Client: The target is an aminopeptidase from Vibrionaceae: MSLFSVIEFDKEVGRIIFAIPEFDFDTFNGMGKQLVSAMDAKVIEQQVDADLHSWLIDFEGTHLMLRAEHYSNSVWLESLSSGEALDELSFIVGLF

The starting antibody Fv, with its heavy (HC) and light (LC) chains each numbered sequentially, is: VH: EVTLKESGPALVKPTQTLTLTCTFSGFSISTQGFMGGWIRQPPGKALEWLANIRRNDVKSYNPSLKNRLTISKDTSKNQVVLTMTNMDPVDTATYYCARIRYPGFDVWGQGTMVTVSS VL: DIQMTQSPSSLSASVGDRVTITCLASEDILYNLAWYQQKPGKAPKLLIYAADTLQSGVPSRFSGSGSGTDYTLTISSLQPEDFATYYCQQNRFQLVTFGGGTKVEIK

Co-folded model of the target and the binder:
């Protein structure tokens, strides 16, 4: 079993919800990099706003948004527009 | 056109180690998102997955066989290699290599028949 | 390990029939379900991935549906070239499991 797993995939809107070890605001950077590396993807841009991390990532030329909120221990990956990148997200689900 | 070709011995004696090589043509296994694997099929029986390997060297194995399997890749030769130890007559099967895209095995080799007998 | 129960194990049908094959997973596989066609002496051919997405070059009479644990392959009007063995396959938790197969035979 890997450190990460997928617990929900909303195929219609294009959102993956991950189960990961508990993290706080300051420790997400290391764990987020491990998650992106497990996808064989790249981090393009990182933003932090209040309690929310928002990372723009590149997966095979497709941009996706990785978000994390430590208060709820929530981590999810989503397409930039609803219903896009479904093939890429479906592939990523199978990696975990 | 992407093609895969399995190579290795057709006959193996019980207890020996099997080594199979899958050579990719028309596609580089160094490509971002690459994932490939091995599947076998005993004569007249269902498909059985063996192992997968990714470009970033993450590996996964069939839990019932994992202590006998090793998967690796040689990017300089564009090859994926499977090693299976302690072969037994029940391991007689056609062995396929395949590429995975969009969580499906979208390109398969023709398969190589491996017979395990004395 | 996720178990895949494919049914029926075989069926007989006539050209033009609607054929339905079912796979049940032992737990939610989050649409990570593929369908394959295999003819004797040949490697399997991918038909459907991600539960309902048709692989390029596959005729539109093939369709996939389902969610959670229950998935179905449908052939809307069986053609002579469709007599083959069909397999489902899941890959969740980095592990792959194939169904037992369904042999579709001419009636």
């Amino acid at each position: 079993m890997s450190l990460f797993s997928v617990i929900e995939f909303d195929k219609e809107v294009g959102r993956i919800i991950f189960a990961i070890p508990e993290f706080d605001f300051d420790t997400f950077n290391g764990m987020g990099k491990q998650l992106v590396s497990a996808m064989d993807a790249k981090v393009i841009e990182q933003q932090v706003d209040a309690d929310l991390h928002s990372w723009l990532i590149d997966f095979e030329g497709t941009h996706l948004m990785l978000r994390a909120e430590h208060y709820s221990n929530s981590v999810w990956l989503e397409s930039l527009s609803s219903g896009e990148a479904l093939d890429e997200l479906s592939f990523i689900v199978g990696l975990f | 056109e992407v093609t895969l070709k399995e190579s290795g011995p057709a006959l193996v004696k019980p207890t020996q180690t099997l080594t199979l090589t899958c050579t990719f043509s028309g596609f580089s296994i160094s490509t971002q998102g690459f994932m490939g694997g091995w599947i076998r099929q005993p004569p007249g029986k269902a498909l059985e997955w063996l192992a997968n390997i990714r470009r970033n060297d993450v590996k996964s194995y069939n839990p019932s066989l994992k202590n006998r399997l090793t998967i690796s890749k040689d990017t300089s030769k564009n090859q994926v290699v499977l090693t299976m130890t302690n072969m037994d007559p029940v391991d007689t099967a056609t062995y396929y290599c395949a590429r995975i895209r969009y969580p499906g095995f979208d390109v398969w080799g023709q398969g190589t028949m491996v017979t395990v007998s004395s | 390990d996720i178990q895949m129960t494919q049914s029926p194990s075989s069926l007989s049908a006539s050209v033009g029939d609607r054929v339905t094959i079912t796979c049940l997973a032992s737990e939610d596989i989050l649409y990570n379900l593929a369908w394959y066609q295999q003819k004797p002496g040949k490697a399997p051919k991918l038909l459907i991935y991600a539960a309902d997405t048709l692989q390029s070059g596959v005729p539109s009479r093939f369709s996939g549906s389902g969610s959670g644990t229950d998935y179905t392959l449908t052939i809307s009007s069986l053609q002579p070239e469709d007599f083959a063995t069909y397999y489902c396959q899941q890959n969740r938790f980095q592990l792959v499991t194939f169904g037992g197969g369904t042999k579709v035979e001419i009636k």

Consultant: All structures and binding effects here come from computation rather than measurement.

Client: In the first round, does proline in place of HC Gly33 damage the interface?

Consultant: No, predicted binding holds, and the starting design remains our template. Proline rests against target Glu60, but HC positions 32 and 33 both lose hydrogen bonds to target Asp40. The gain and losses may cancel.

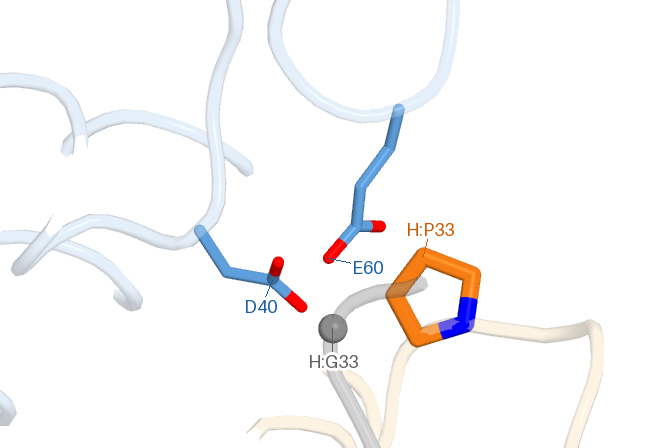
Proline in place of HC Gly33 near target Asp40 and Glu60, with the old residue gray, the new orange and the target's blue. Here and below, any dashes link polar atoms that lie close in one sampled model; the description keeps to bonds found in a majority of the models.

Client: Would tyrosine in place of LC Asn91 help or hurt?

Consultant: Neither, really, in the prediction, so it is not kept. The ring meets target Gly94, which asparagine only grazes. Several contacts appear elsewhere, while a backbone hydrogen bond to target Phe96 disappears.

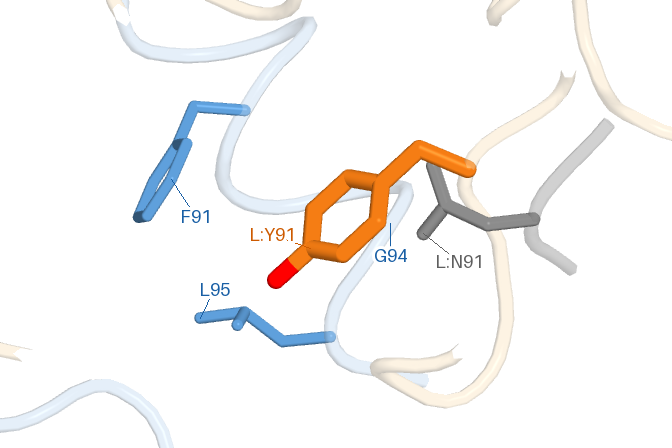
Tyrosine in place of LC Asn91, with target Phe91, Gly94 and Leu95.

Client: With phenylalanine in place of HC Ile100, how would the binder fare?

Consultant: Better, by prediction, and this becomes the template. Isoleucine hardly reaches target Phe91, whereas phenylalanine lies against it, suggesting that the larger aromatic side chain fills a gap. HC Gln32 and Arg54 also gain hydrogen bonds to the target backbone, though LC Phe93 loses one.

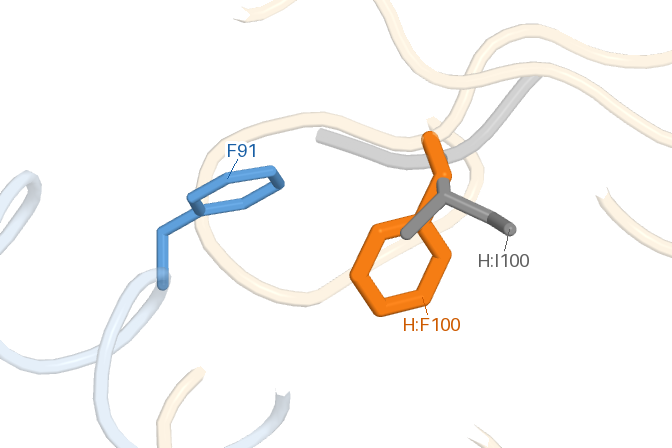
Phenylalanine in place of HC Ile100, with target Phe91.

Client: Is the interface damaged by proline in place of HC Gln32, leucine in place of HC Phe100 and glycine in place of LC Gln94?

Consultant: Yes, predicted binding suffers, so they are dropped. Proline gives up hydrogen bonds to the backbone of target Asp40, Asp58 and Glu60, and glycine loses its hold on target Leu95. Leucine still meets target Phe91. No single change can be blamed.

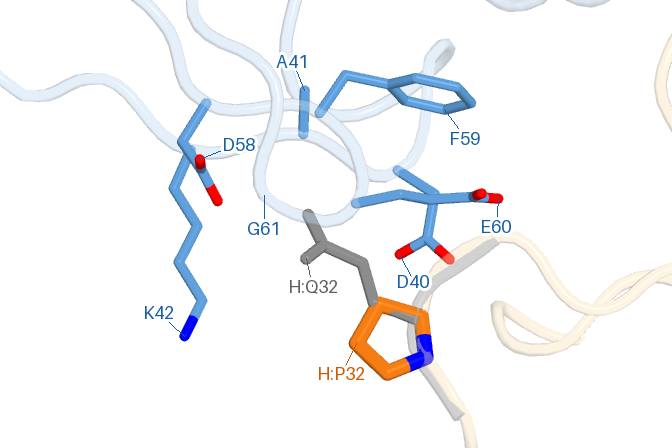
Proline in place of HC Gln32, with target Asp40, Asp58 and Glu60.

Client: Would glycine in place of HC Asn56, asparagine in place of LC Leu30 and serine in place of LC Tyr31 help or hurt?

Consultant: Hurt badly, the prediction says. In the template, HC Asn56 hydrogen-bonds to target Ser37, LC Leu30 covers target Val6 and Val93, and LC Tyr31 lies against target Phe9 and Lys11. Losing nonpolar surface may matter, but the variant has no reliable bound structure to confirm that.

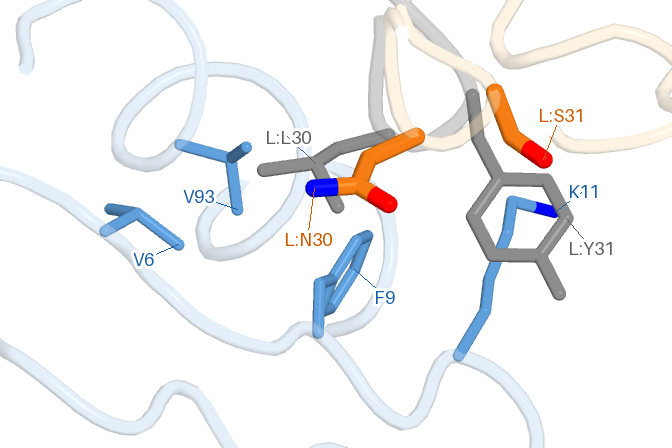
Asparagine in place of LC Leu30 and serine in place of LC Tyr31, overlaid on the template's pose near target Val6, Phe9, Lys11 and Val93.

Client: How would the binder fare with alanine in place of LC Asp52, histidine in place of LC Arg92 and leucine in place of LC Phe93?

Consultant: Far worse, as modelled. The original residues supply, respectively, a salt bridge to target Lys11, a hydrogen bond to target Val6 and packing against target Phe96. The variant cannot be placed confidently, so what survives is unknown.

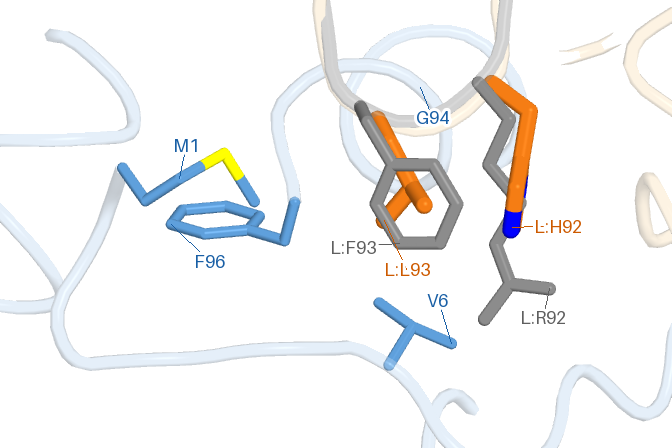
Histidine in place of LC Arg92 and leucine in place of LC Phe93, overlaid on the template's pose near target Val6, Gly94 and Phe96.

Client: Does isoleucine in place of LC Tyr31 harm the interface?

Consultant: Yes, predicted binding suffers greatly, and no dependable bound arrangement emerges. Tyrosine's flat ring lies against target Phe9 and Lys11, and a branched hydrophobic side chain apparently cannot substitute.

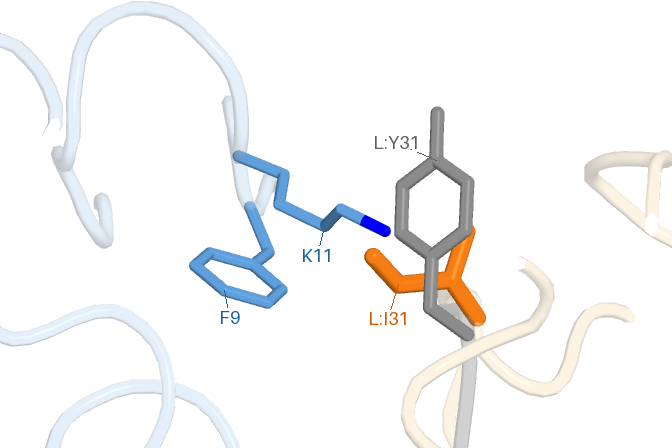
Isoleucine in place of LC Tyr31, with target Phe9 and Lys11.

Client: Would glutamine in place of HC Arg54, arginine in place of LC Phe93 and asparagine in place of LC Gln94 help or hurt?

Consultant: Help, by prediction, and all three enter the template. Both LC positions keep their backbone hydrogen bonds to target Gly94 and their packing against target Phe96 and Leu95. However, the HC change sheds hydrogen bonds to target Ala38 and Met39, and LC Asn94 loses one to target Leu95. The contacts do not explain the gain.

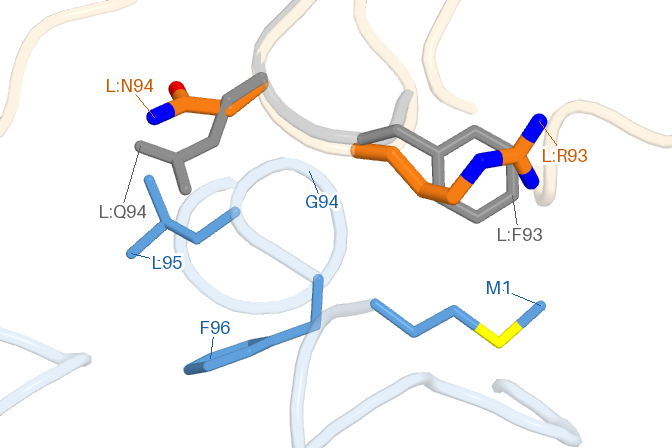
Arginine in place of LC Phe93 and asparagine in place of LC Gln94, with target Gly94, Leu95 and Phe96.

Client: Were the binder to carry isoleucine in place of HC Gln32, serine in place of LC Asn32 and glutamine in place of LC Arg93, how would it compare?

Consultant: It is predicted on par with the template, which stays. Isoleucine loses glutamine's hydrogen bonds but still touches target Glu60, serine remains marginal, and LC Gln93 keeps arginine's contacts. A new hydrogen bond from LC Ala50 to target Lys11 may compensate.

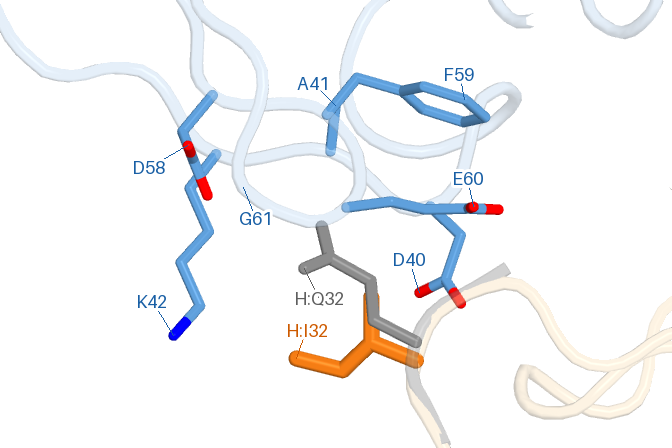
Isoleucine in place of HC Gln32, with target Asp40 and Glu60.

Client: Do proline in place of HC Gln32, glutamine in place of HC Met35 and serine in place of LC Tyr31 damage the interface?

Consultant: Yes, predicted binding falls sharply, leaving no trustworthy structure. Polar replacements may suit the patches at target Phe91 and Phe9 less well than methionine and tyrosine do, and proline cannot donate glutamine's hydrogen bonds. Their effects cannot be separated.

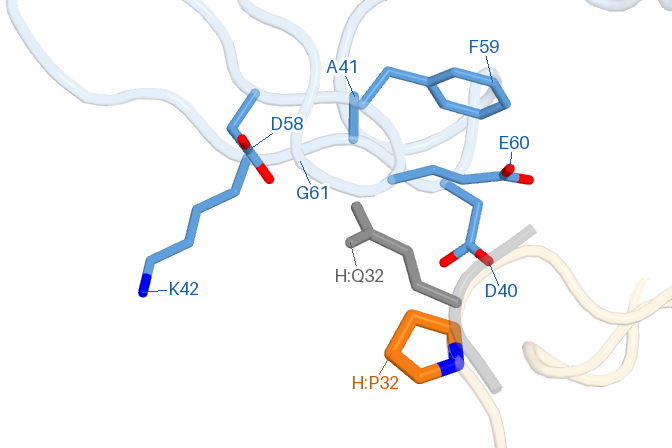
Proline in place of HC Gln32, overlaid on the template's pose near target Asp40 and Glu60.

Client: Would asparagine in place of HC Tyr102 help or hurt?

Consultant: Hurt severely, as computed, with no convincing placement on the target. Tyrosine hydrogen-bonds to target Glu60 while resting on target Asp87 and Glu88. Asparagine is probably too short to do both.

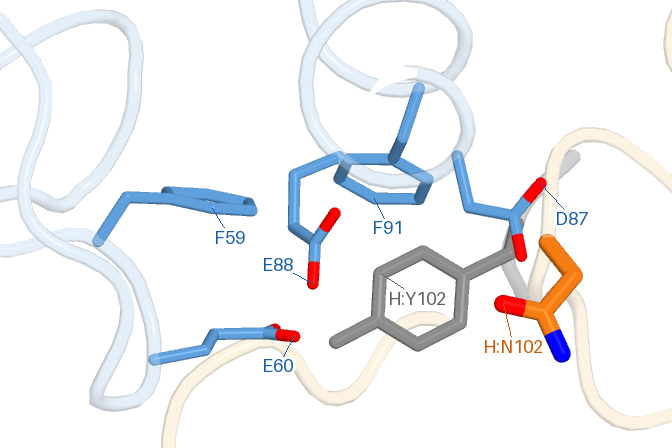
Asparagine in place of HC Tyr102, with target Glu60, Asp87 and Glu88.

Client: How would histidine in place of HC Gln32, valine in place of HC Met35 and phenylalanine in place of LC Arg93 fare?

Consultant: Far worse than the template, by prediction. Histidine loses the hydrogen bonds to target Asp40 and Glu60, and phenylalanine the one to target Gly94, while valine still meets target Phe91. Earlier templates accommodate this phenylalanine, so context may matter.

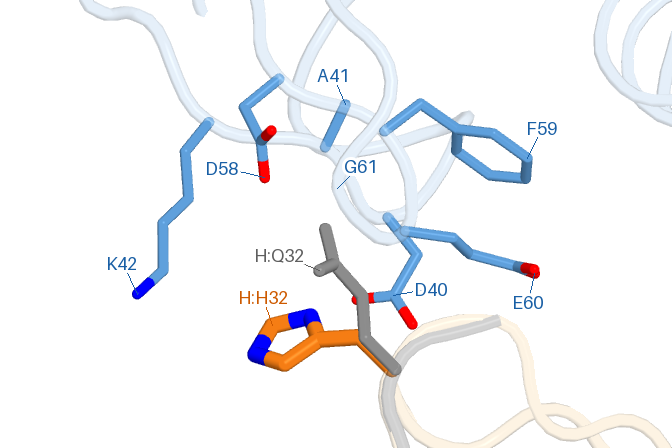
Histidine in place of HC Gln32, with target Asp40, Lys42 and Glu60.

Client: Does histidine in place of LC Thr53 weaken the interface?

Consultant: No, binding is expected to hold, and the template stays. Both residues only brush target Lys11 and Asp87, suggesting a tolerant edge position.

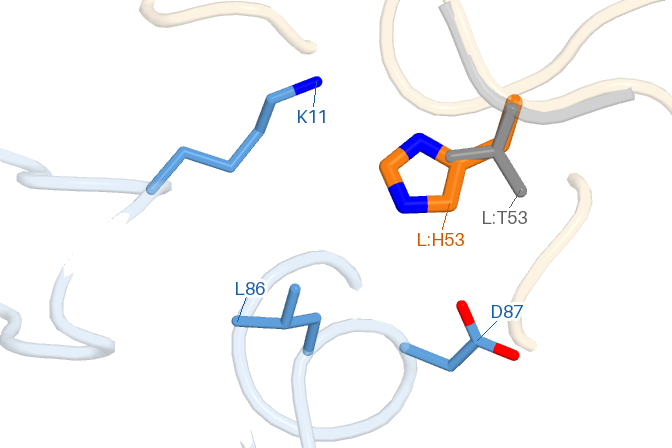
Histidine in place of LC Thr53, with target Lys11, Leu86 and Asp87.

Client: Would lysine in place of LC Arg92 help or hurt?

Consultant: Hurt, according to the prediction. Lysine keeps the charge but loses the hydrogen bond to the backbone of target Val6 and merely grazes target Gly94. Arginine's longer reach and forked hydrogen-bonding tip probably matter more than charge alone.

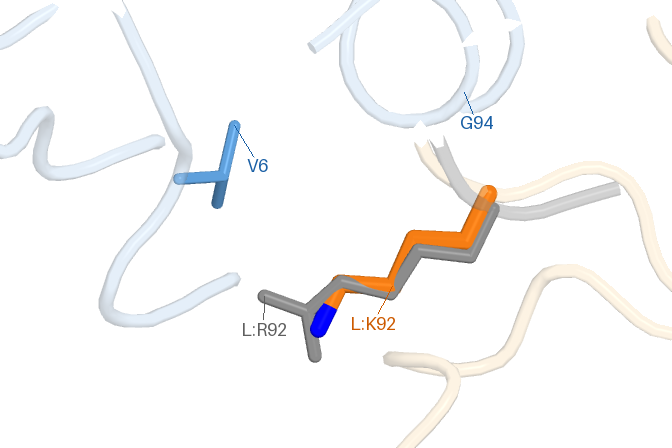
Lysine in place of LC Arg92, with target Val6 and Gly94.

Client: How would the binder fare with aspartate in place of LC Asn32 and isoleucine in place of both LC Asp52 and LC Arg93?

Consultant: Much worse, as modelled, with no reliable bound structure. This round removes the salt-bridge partner of target Lys11, puts a charge near nonpolar target Val93 and alters the residue against target Phe96. Any of these could contribute.

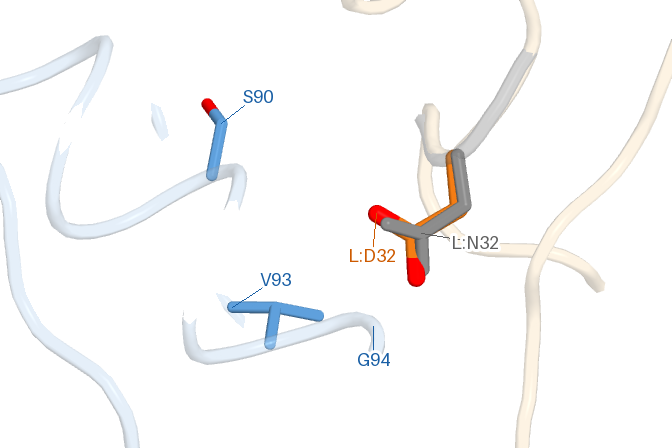
Aspartate in place of LC Asn32, overlaid on the template's pose near target Ser90, Val93 and Gly94.

Client: Does tryptophan in place of LC Tyr31 damage the interface?

Consultant: Yes, predicted binding suffers greatly. Tryptophan still contacts target Phe9 and Lys11. Elsewhere, HC Gln32 loses a hydrogen bond to target Glu60 and LC Ala50 gains one to target Lys11, which hardly explains so large a drop. Since isoleucine also fares badly, tyrosine's particular shape or hydroxyl may matter.

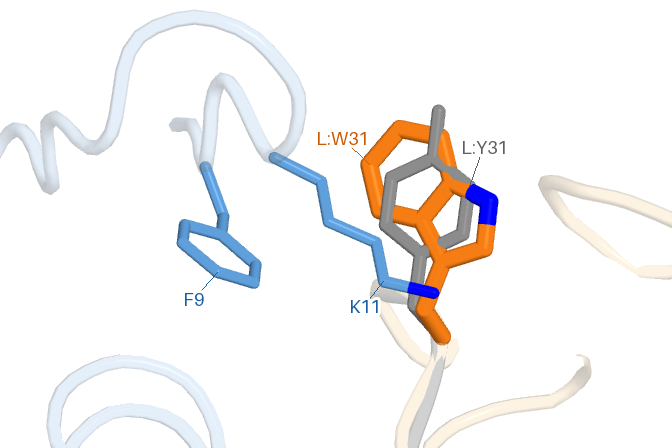
Tryptophan in place of LC Tyr31, with target Phe9 and Lys11.

Client: Would serine in place of LC Tyr49 help or hurt?

Consultant: Hurt, by prediction. This framework tyrosine both leans on and hydrogen-bonds to target Asp87, whereas serine makes no lasting contact. The ring presumably holds the hydroxyl within reach.

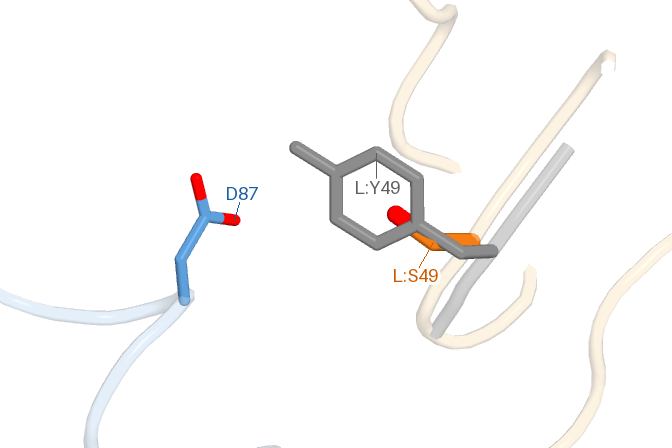
Serine in place of LC Tyr49, with target Asp87.

Client: Were the binder to carry isoleucine in place of HC Pro103, how would it fare?

Consultant: Worse, as computed. Proline touches target Ser90 and Phe91, while isoleucine keeps only Ser90. HC Tyr102 also loses its hydrogen bond to target Glu60, although HC Arg101 gains a salt bridge there. Proline's rigidity may help position the loop.

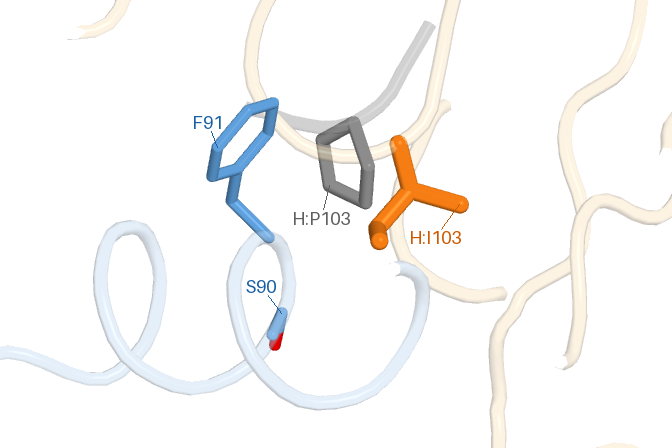
Isoleucine in place of HC Pro103, with target Ser90 and Phe91.

Client: Which design is best overall?

Consultant: The template from round eight, carrying HC Gln54 and Phe100 with LC Arg93 and Asn94. It is predicted to bind better than the start, with moderate confidence in its interface: VH: EVTLKESGPALVKPTQTLTLTCTFSGFSISTQGFMGGWIRQPPGKALEWLANIQRNDVKSYNPSLKNRLTISKDTSKNQVVLTMTNMDPVDTATYYCARFRYPGFDVWGQGTMVTVSS VL: DIQMTQSPSSLSASVGDRVTITCLASEDILYNLAWYQQKPGKAPKLLIYAADTLQSGVPSRFSGSGSGTDYTLTISSLQPEDFATYYCQQNRRNLVTFGGGTKVEIK

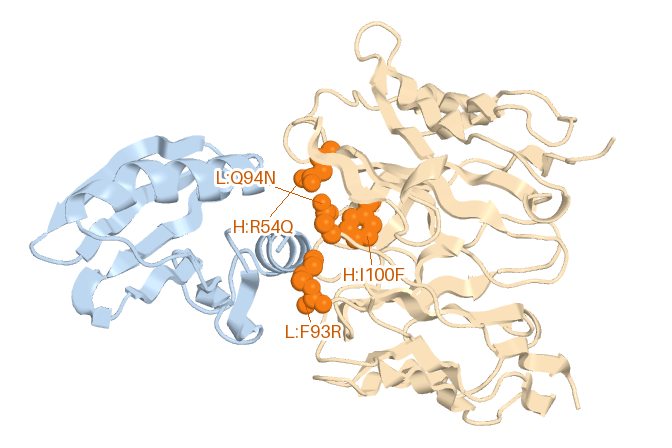
The final complex, with the target pale blue, the binder pale orange and side chains that differ from the start as orange spheres.

Client: What does this target want from a binder?

Consultant: The predictions favor nonpolar cover for target Phe91, with an aromatic ring at HC 100 and proline at HC 103, alongside HC Met35. They favor tyrosine at LC 31 against target Phe9 and Lys11, and at HC 102 and LC 49, where rings and hydroxyls meet the acidic patch around target Glu60 and Asp87. Arginine is preferred at LC 92, reaching the backbone of target Val6.

The best model also pairs LC Asp52 with target Lys11, and the backbone of LC 93 and 94 with target Gly94, though those positions change only in groups. HC 33, LC 53 and LC 91 each tolerate the one replacement tried. The predictions argue against shrinking the contact tyrosines, and against assuming that similar residues are interchangeable, as with tryptophan at LC 31 or lysine at LC 92.